# Side-chain changes in a minibinder against RsfS

Ribosomal silencing factor RsfS is a bacterial protein that keeps the two ribosomal subunits from joining. The site considered here spans a face of its beta sheet, the neighbouring loops and a helical stretch near the C-terminus.

Target sequence: MTSQEILDFTTKAISDRHGEDTEAYDMRGVSILADYYVITSAGSNRQLHAIVNSIVDAAHENNYTDYRIEGTRDSNWLLLDLGDVVVNVFTKEAREFYNLEKLWANGKQIELKED

Starting sequence of the 75-residue helical minibinder: SPVLKNPYAKEMARMLQAPEIDGPKVIVILVDHADELTLEEVEELYKIGMEAAKGGSPFIKPFAEGLELVMKMLQ

Modelled complex:
């Protein structure tokens, strides 16, 4: 499965559960660790888990099971490592606190397809 | 390490070599202080971070990716 295919089912799954302010970055040519980096926001801890479960379900529907999930102790940040795609799901407050986008400010942001 | 002069670089290195790594915390330090680091310091932290990633925490991956972006900017 190509990294573009993983990105596509991931961003679709986020949209299906109404992830907010979803951004993706093309890390190819910069990183050896992943091709794409994705950030999205949830309005609540419940929605955060719904988004993560949606991505996992989409991965299984695509016969993709090679992933890892890690969360902060208060579950305000869940990270999905899908190999070539890394997804960060934050509550809105946690997204502001951790401010990962400061490091990615000069990265190549991708326009996400679809609605 | 004789390369690491910046106290925040030293703190990140210490945290990455601890028995249990607080990935989210080391990322906060990187985000707050990346613009203070030399290329040599960033390269050294990257080596340490890649070794720490073998210990299995997925949170080390975004830390190391952050360092890759900083290295690109400094080159």
């Amino acid at each position: 499965m190509t990294s573009q295919e993983i990105l596509d089912f991931t961003t679709k799954a986020i949209s299906d559960r109404h992830g907010e302010d979803t951004e993706a970055y093309d890390m190819r040519g910069v990183s050896i660790l992943a091709d794409y980096y994705v950030i999205t926001s949830a309005g609540s801890n419940r929605q955060l888990h719904a988004i993560v479960n949606s991505i996992v379900d989409a991965a299984h529907e695509n016969n993709y099971t090679d992933y890892r999930i890690e969360g902060t102790r208060d579950s305000n940040w869940l990270l999905l490592d899908l190999g070539d795609v890394v997804v960060n799901v934050f509550t809105k407050e946690a997204r502001e606190f951790y401010n990962l986008e400061k490091l990615w400010a000069n990265g190549k942001q991708i326009e996400l397809k679809e609605d | 390490s004789p390369v690491l002069k910046n106290p925040y670089a030293k703190e990140m290195a210490r945290m990455l070599q601890a028995p249990e790594i607080d990935g989210p915390k080391v990322i906060v330090i990187l985000v707050d202080h990346a613009d203070e680091l030399t290329l040599e310091e960033v390269e050294e932290l990257y080596k340490i971070g890649m070794e720490a990633a073998k210990g299995g925490s997925p949170f080390i991956k975004p830390f190391a990716e952050g360092l890759e972006l900083v290295m690109k900017m400094l080159q």

All structures were generated by a model, and the effects on binding were predicted from them rather than measured.

Step 1. Methionine in place of the binder's Gly66 was predicted to benefit binding. In helix 4, glycine had only grazed the target's Leu103, whereas methionine rested against both Leu100 and Leu103. A hydrophobic side chain probably filled space that glycine left empty. The substitution was carried forward.

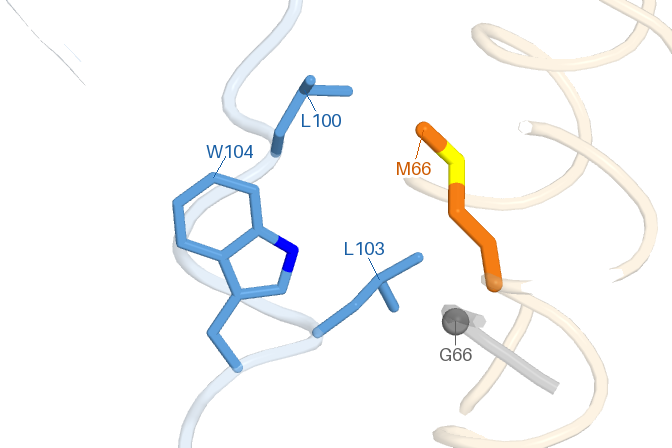
Methionine in place of Gly66, with the old side chain gray, the new one orange and the target's Leu100, Leu103 and Trp104 blue. Only one of the repeated predictions is pictured each time, with dashes for its possible hydrogen bonds; the description keeps to bonds found in a majority of the models.

Step 2. Arginine in place of Leu30, in helix 2, gave far worse predicted binding than the best design so far. Leucine had no consistent contact in that design, although it had touched the target's Leu103 in the starting one. The variant could not be placed reliably on RsfS, so no contact explained the loss.

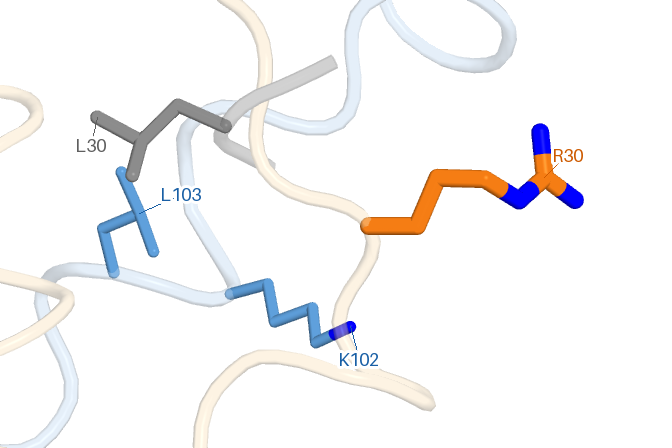
Arginine in place of Leu30, overlaid on the earlier pose beside the target's Lys102 and Leu103.

Step 3. With arginine in place of Lys72, in helix 4, predicted affinity was preserved. Both long, positive side chains lay against the target's Val30. Arginine added a hydrogen bond to that residue's backbone, to no evident benefit, and lysine stayed.

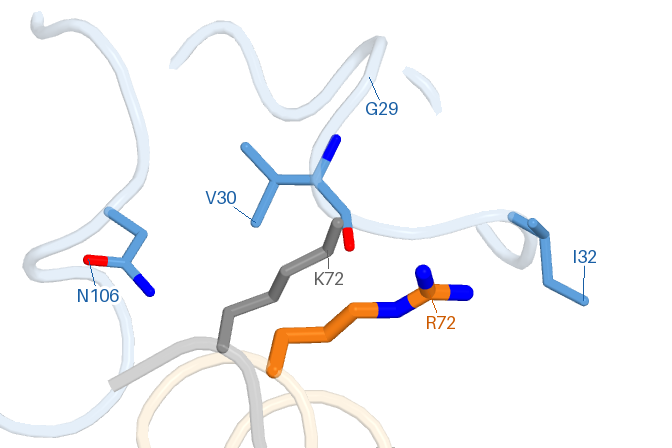
Arginine in place of Lys72, near the target's Val30 and Ile32.

Step 4. With phenylalanine in place of Leu30, modelled binding was far weaker than for the best design so far. The ring reached the target's Leu103, where leucine had made no steady contact, so the contacts did not explain the result. Leucine's shape may matter to the binder's own packing.

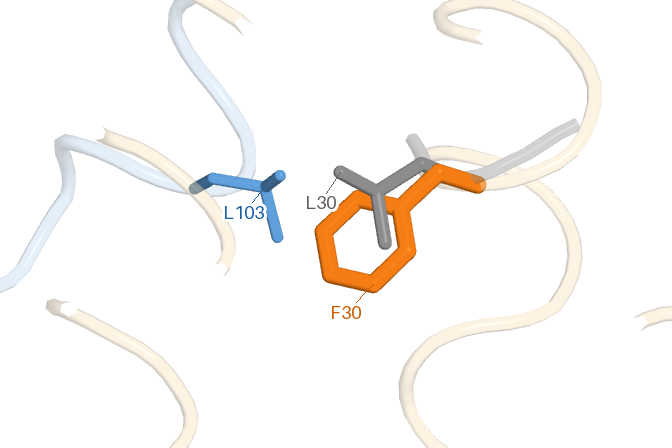
Phenylalanine in place of Leu30, beside the target's Leu103.

Step 5. The variant with tryptophan in place of Val31 and valine in place of Glu65 was expected to lose a great deal of affinity. In helix 2, tryptophan still touched the target's Lys102 and Leu103, but lost the contact with Asn99 and a backbone hydrogen bond to Lys102. In helix 4, position 65 traded the target's Leu33 for Tyr37 and Trp104. The bulky tryptophan may have displaced the backbone, but either substitution could have been responsible.

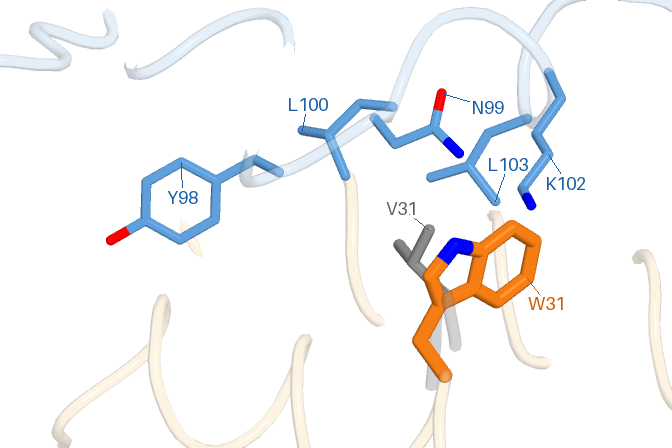
Tryptophan in place of Val31, near the target's Asn99, Lys102 and Leu103.

Step 6. Valine in place of Phe59 weakened predicted binding sharply. From helix 4, phenylalanine had nestled among the target's Glu70, Gly71, Thr72, Trp77 and Leu79, with a backbone hydrogen bond to Glu70. The variant had no dependable bound arrangement, perhaps because valine was too short to cover that surface.

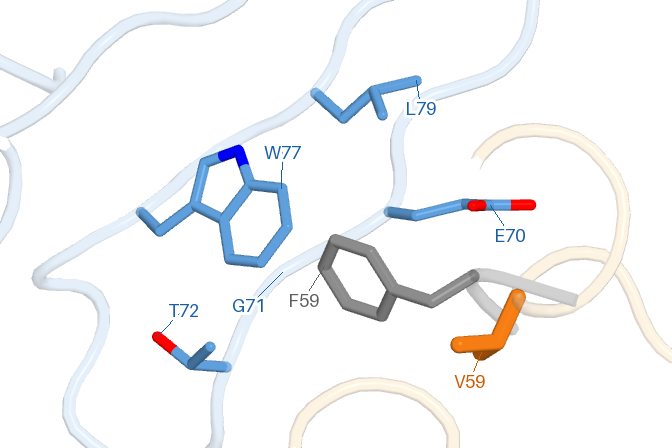
Valine in place of Phe59, overlaid on the earlier pose near the target's Glu70, Trp77 and Leu79.

Step 7. Lysine in place of Leu30 was predicted to be highly detrimental. As with arginine, the binder's placement was uncertain. Charged and aromatic replacements had both fared badly, suggesting that leucine helped support the binding surface despite having little contact with RsfS itself.

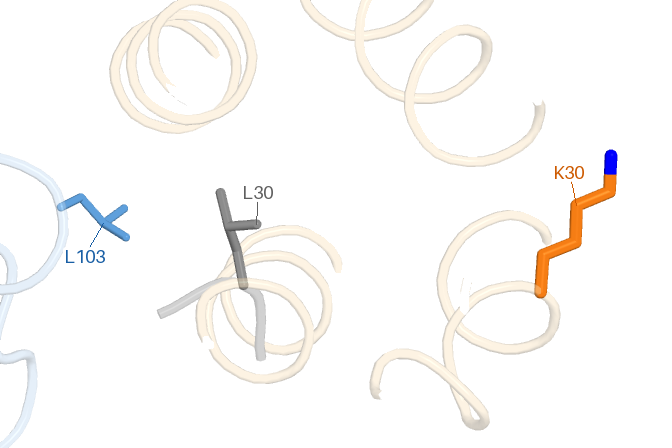
Lysine in place of Leu30, overlaid on the earlier pose beside the target's Leu103.

Step 8. Tyrosine in place of Pro24, in helix 2, was computed to bind far worse than the best design so far. Both residues touched the target's Thr72 and Tyr98, leaving the loss unexplained by contacts. Proline's compact, rigid ring may have suited the local backbone better.

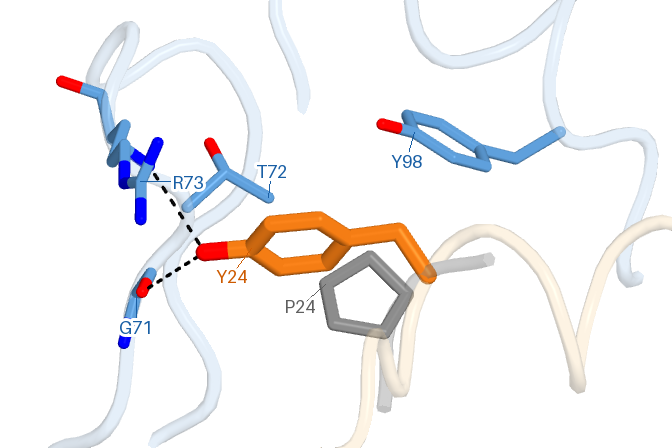
Tyrosine in place of Pro24, near the target's Thr72 and Tyr98.

Step 9. With serine in place of Glu65, predicted affinity climbed. Glutamate had leaned on the target's Leu33, while serine touched Tyr37 and hydrogen-bonded to it. The binder's Met50 and Lys61 also regained contact with Leu33. A small, neutral hydroxyl probably suited this largely hydrophobic patch better than a negative charge. Serine was carried forward with Met66.

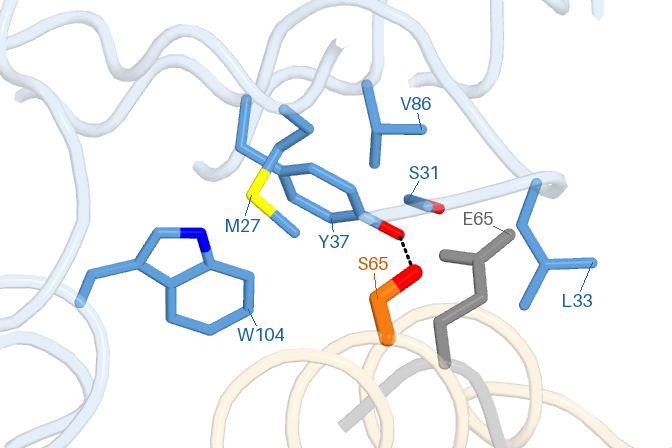
Serine in place of Glu65, near the target's Ser31, Leu33 and Tyr37.

Step 10. With lysine in place of Tyr46, in helix 3, modelled binding was weaker than for the best design so far. Tyrosine had just brushed the target's Ile32, and lysine found no lasting partner. Contacts formed elsewhere, but the binder's Lys61 lost its packing against the target's Asp81, so the effect may have been indirect.

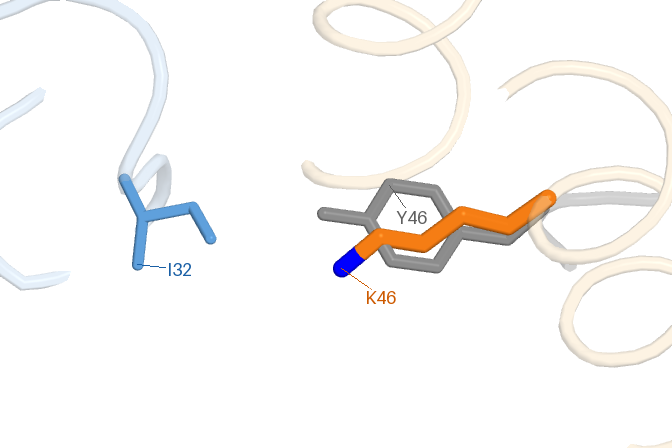
Lysine in place of Tyr46, beside the target's Ile32.

Step 11. The variant with lysine in place of Val28 and glutamine in place of Pro62 was expected to gain affinity. In helix 2, lysine kept valine's contact with the target's Tyr98 and also reached Phe97, hydrogen-bonding to its backbone. In helix 4, proline had touched the target's Leu79, whereas glutamine lay against Tyr37 and Trp104 and hydrogen-bonded to Asn88 and Trp104. Both longer side chains brought polar tips to new partners, and neither could be credited alone. Both were carried forward.

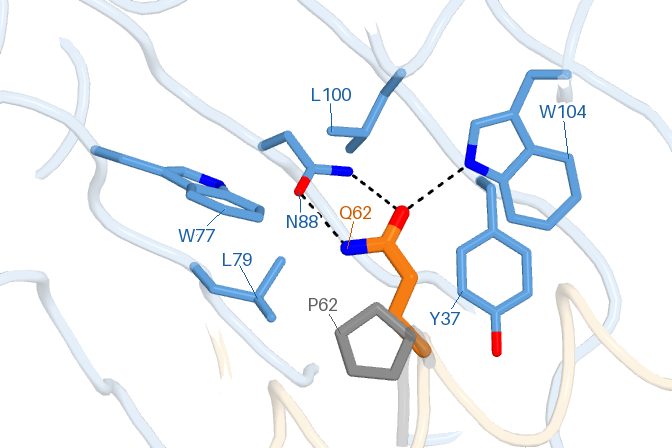
Glutamine in place of Pro62, near the target's Tyr37, Asn88 and Trp104.

Step 12. Phenylalanine in place of Met73 left predicted binding about as it was. Either side chain, late in helix 4, rested on the target's Asn106, a polar residue that probably offered a ring little extra. Methionine stayed.

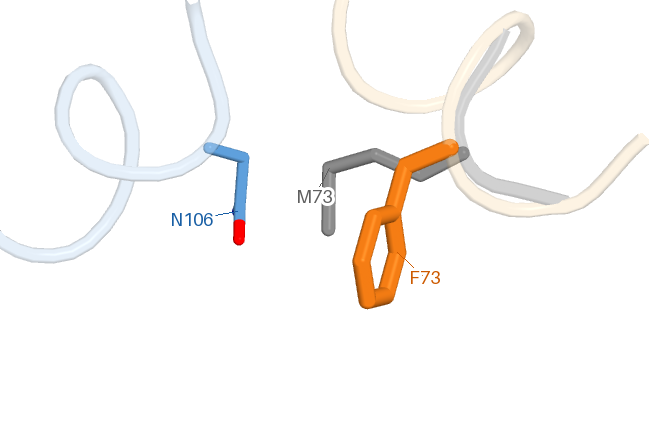
Phenylalanine in place of Met73, beside the target's Asn106.

Step 13. Asparagine in place of Ser57, together with tyrosine in place of Phe59, was predicted to be neutral for binding. In the loop before helix 4, serine's hydrogen bond to the target's Glu70 gave way to glancing contacts with Arg68 and Glu70. Tyrosine preserved the ring's packing and hydrogen-bonded to the backbones of Thr72 and Trp77, though the backbone bond to Glu70 disappeared. The site appeared to accept either ring, and the pair was not kept.

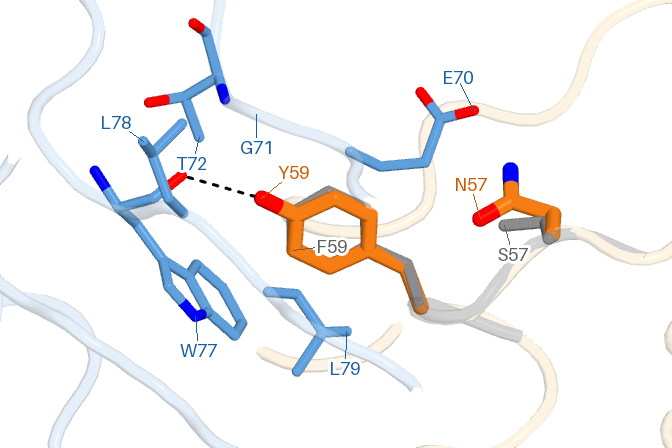
Tyrosine in place of Phe59 and asparagine in place of Ser57, near the target's Glu70, Thr72 and Trp77.

Step 14. On its own, asparagine in place of Ser57 roughly matched the best design so far in predicted binding. Positions 57 and 59 both lost their hydrogen bonds to the target's Glu70. Those bonds therefore seemed dispensable, and tyrosine had probably added little in the previous step. Serine stayed.

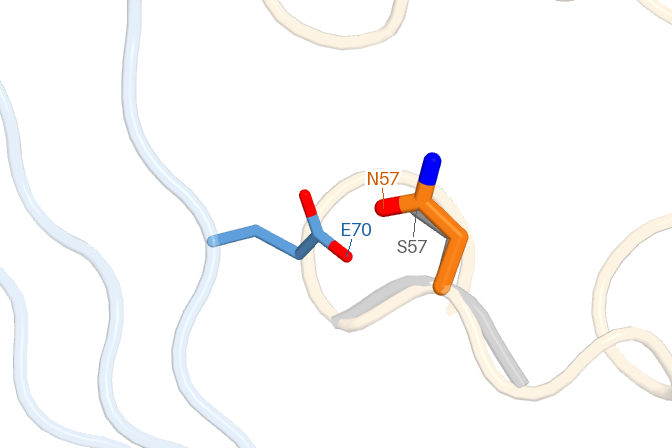
Asparagine in place of Ser57, beside the target's Glu70.

Step 15. With tyrosine in place of Ala34 and asparagine in place of Glu68, computed affinity held steady. In helix 2, alanine had scarcely reached the target's Leu103, while tyrosine lay against Lys102 and Leu103 and hydrogen-bonded to Asn106 and the Lys102 backbone. In helix 4, the shorter asparagine kept a hydrogen bond to the target's Ser31, lost one to the Ile32 backbone and traded Leu33 for Val30. Gains and losses may have cancelled, or both may have been small. Neither substitution was kept.

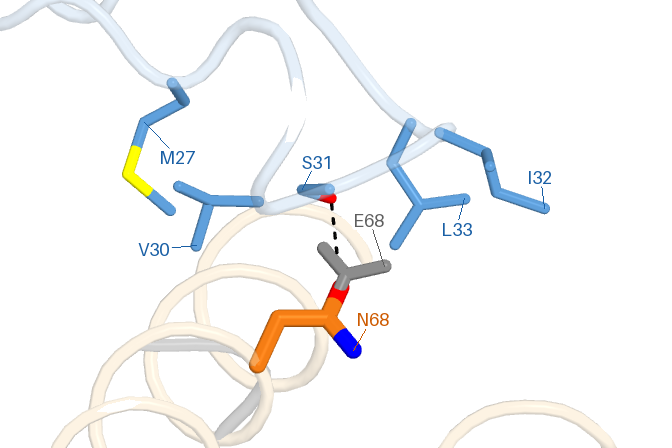
Asparagine in place of Glu68, near the target's Val30, Ser31, Ile32 and Leu33.

Step 16. With valine in place of Lys72, modelled binding was about the same as for the best design so far. The shorter side chain nearly lost touch with the target's Val30, suggesting that this contact contributed little. Lysine remained.

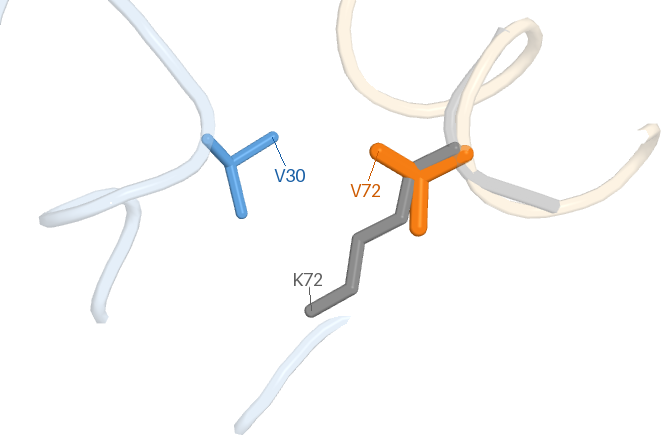
Valine in place of Lys72, beside the target's Val30.

Step 17. The variant with arginine in place of Lys28 was expected to keep its affinity. Arginine still lay along the target's Phe97 and Tyr98, but lacked the hydrogen bond to the Phe97 backbone, which was apparently not essential. Lysine was retained.

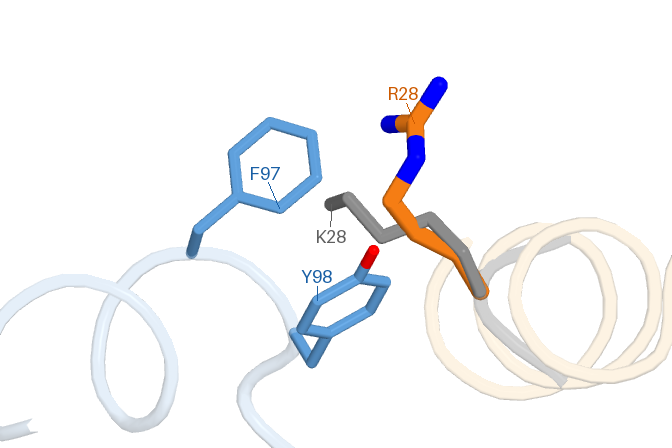
Arginine in place of Lys28, beside the target's Phe97 and Tyr98.

Step 18. Phenylalanine in place of Met66 left predicted binding essentially unchanged. Both covered the target's Leu100, Leu103 and Trp104, so hydrophobic bulk probably mattered more here than exact shape. Methionine stayed.

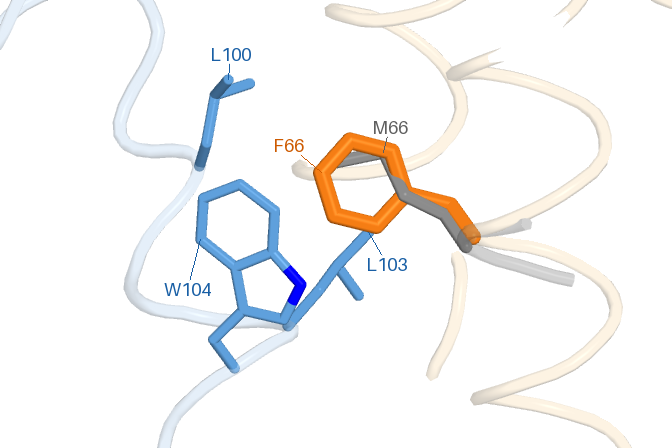
Phenylalanine in place of Met66, near the target's Leu100, Leu103 and Trp104.

The best design overall was that of step 11, which carried Lys28, Gln62, Ser65 and Met66. It was predicted to bind far better than the start, and its interface was modelled with confidence.

Final sequence: SPVLKNPYAKEMARMLQAPEIDGPKVIKILVDHADELTLEEVEELYKIGMEAAKGGSPFIKQFASMLELVMKMLQ

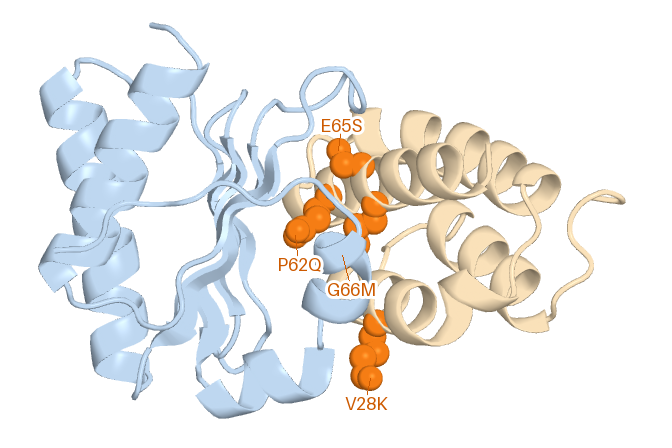
The final complex, with RsfS pale blue, the binder pale orange and the side chains that differ from the start as orange spheres.

The predictions favored an interface carried by helices 2 and 4. It called for an aromatic ring at binder position 59, against the target's Trp77 and Leu79, and a large hydrophobic residue at 66, over Leu100, Leu103 and Trp104. A small polar side chain suited position 65, beside the target's Tyr37. Glutamine at 62 and a long, positive residue at 28 were favored as a pair. The binder's Lys61, never varied, supplied a salt bridge to the target's Asp81.

Positions 57, 72 and 73 tolerated the alternatives tried. The predictions argued against shrinking Phe59 to valine, putting a positive or aromatic residue in place of Leu30, using tyrosine at 24 or lysine at 46, and combining tryptophan at 31 with valine at 65.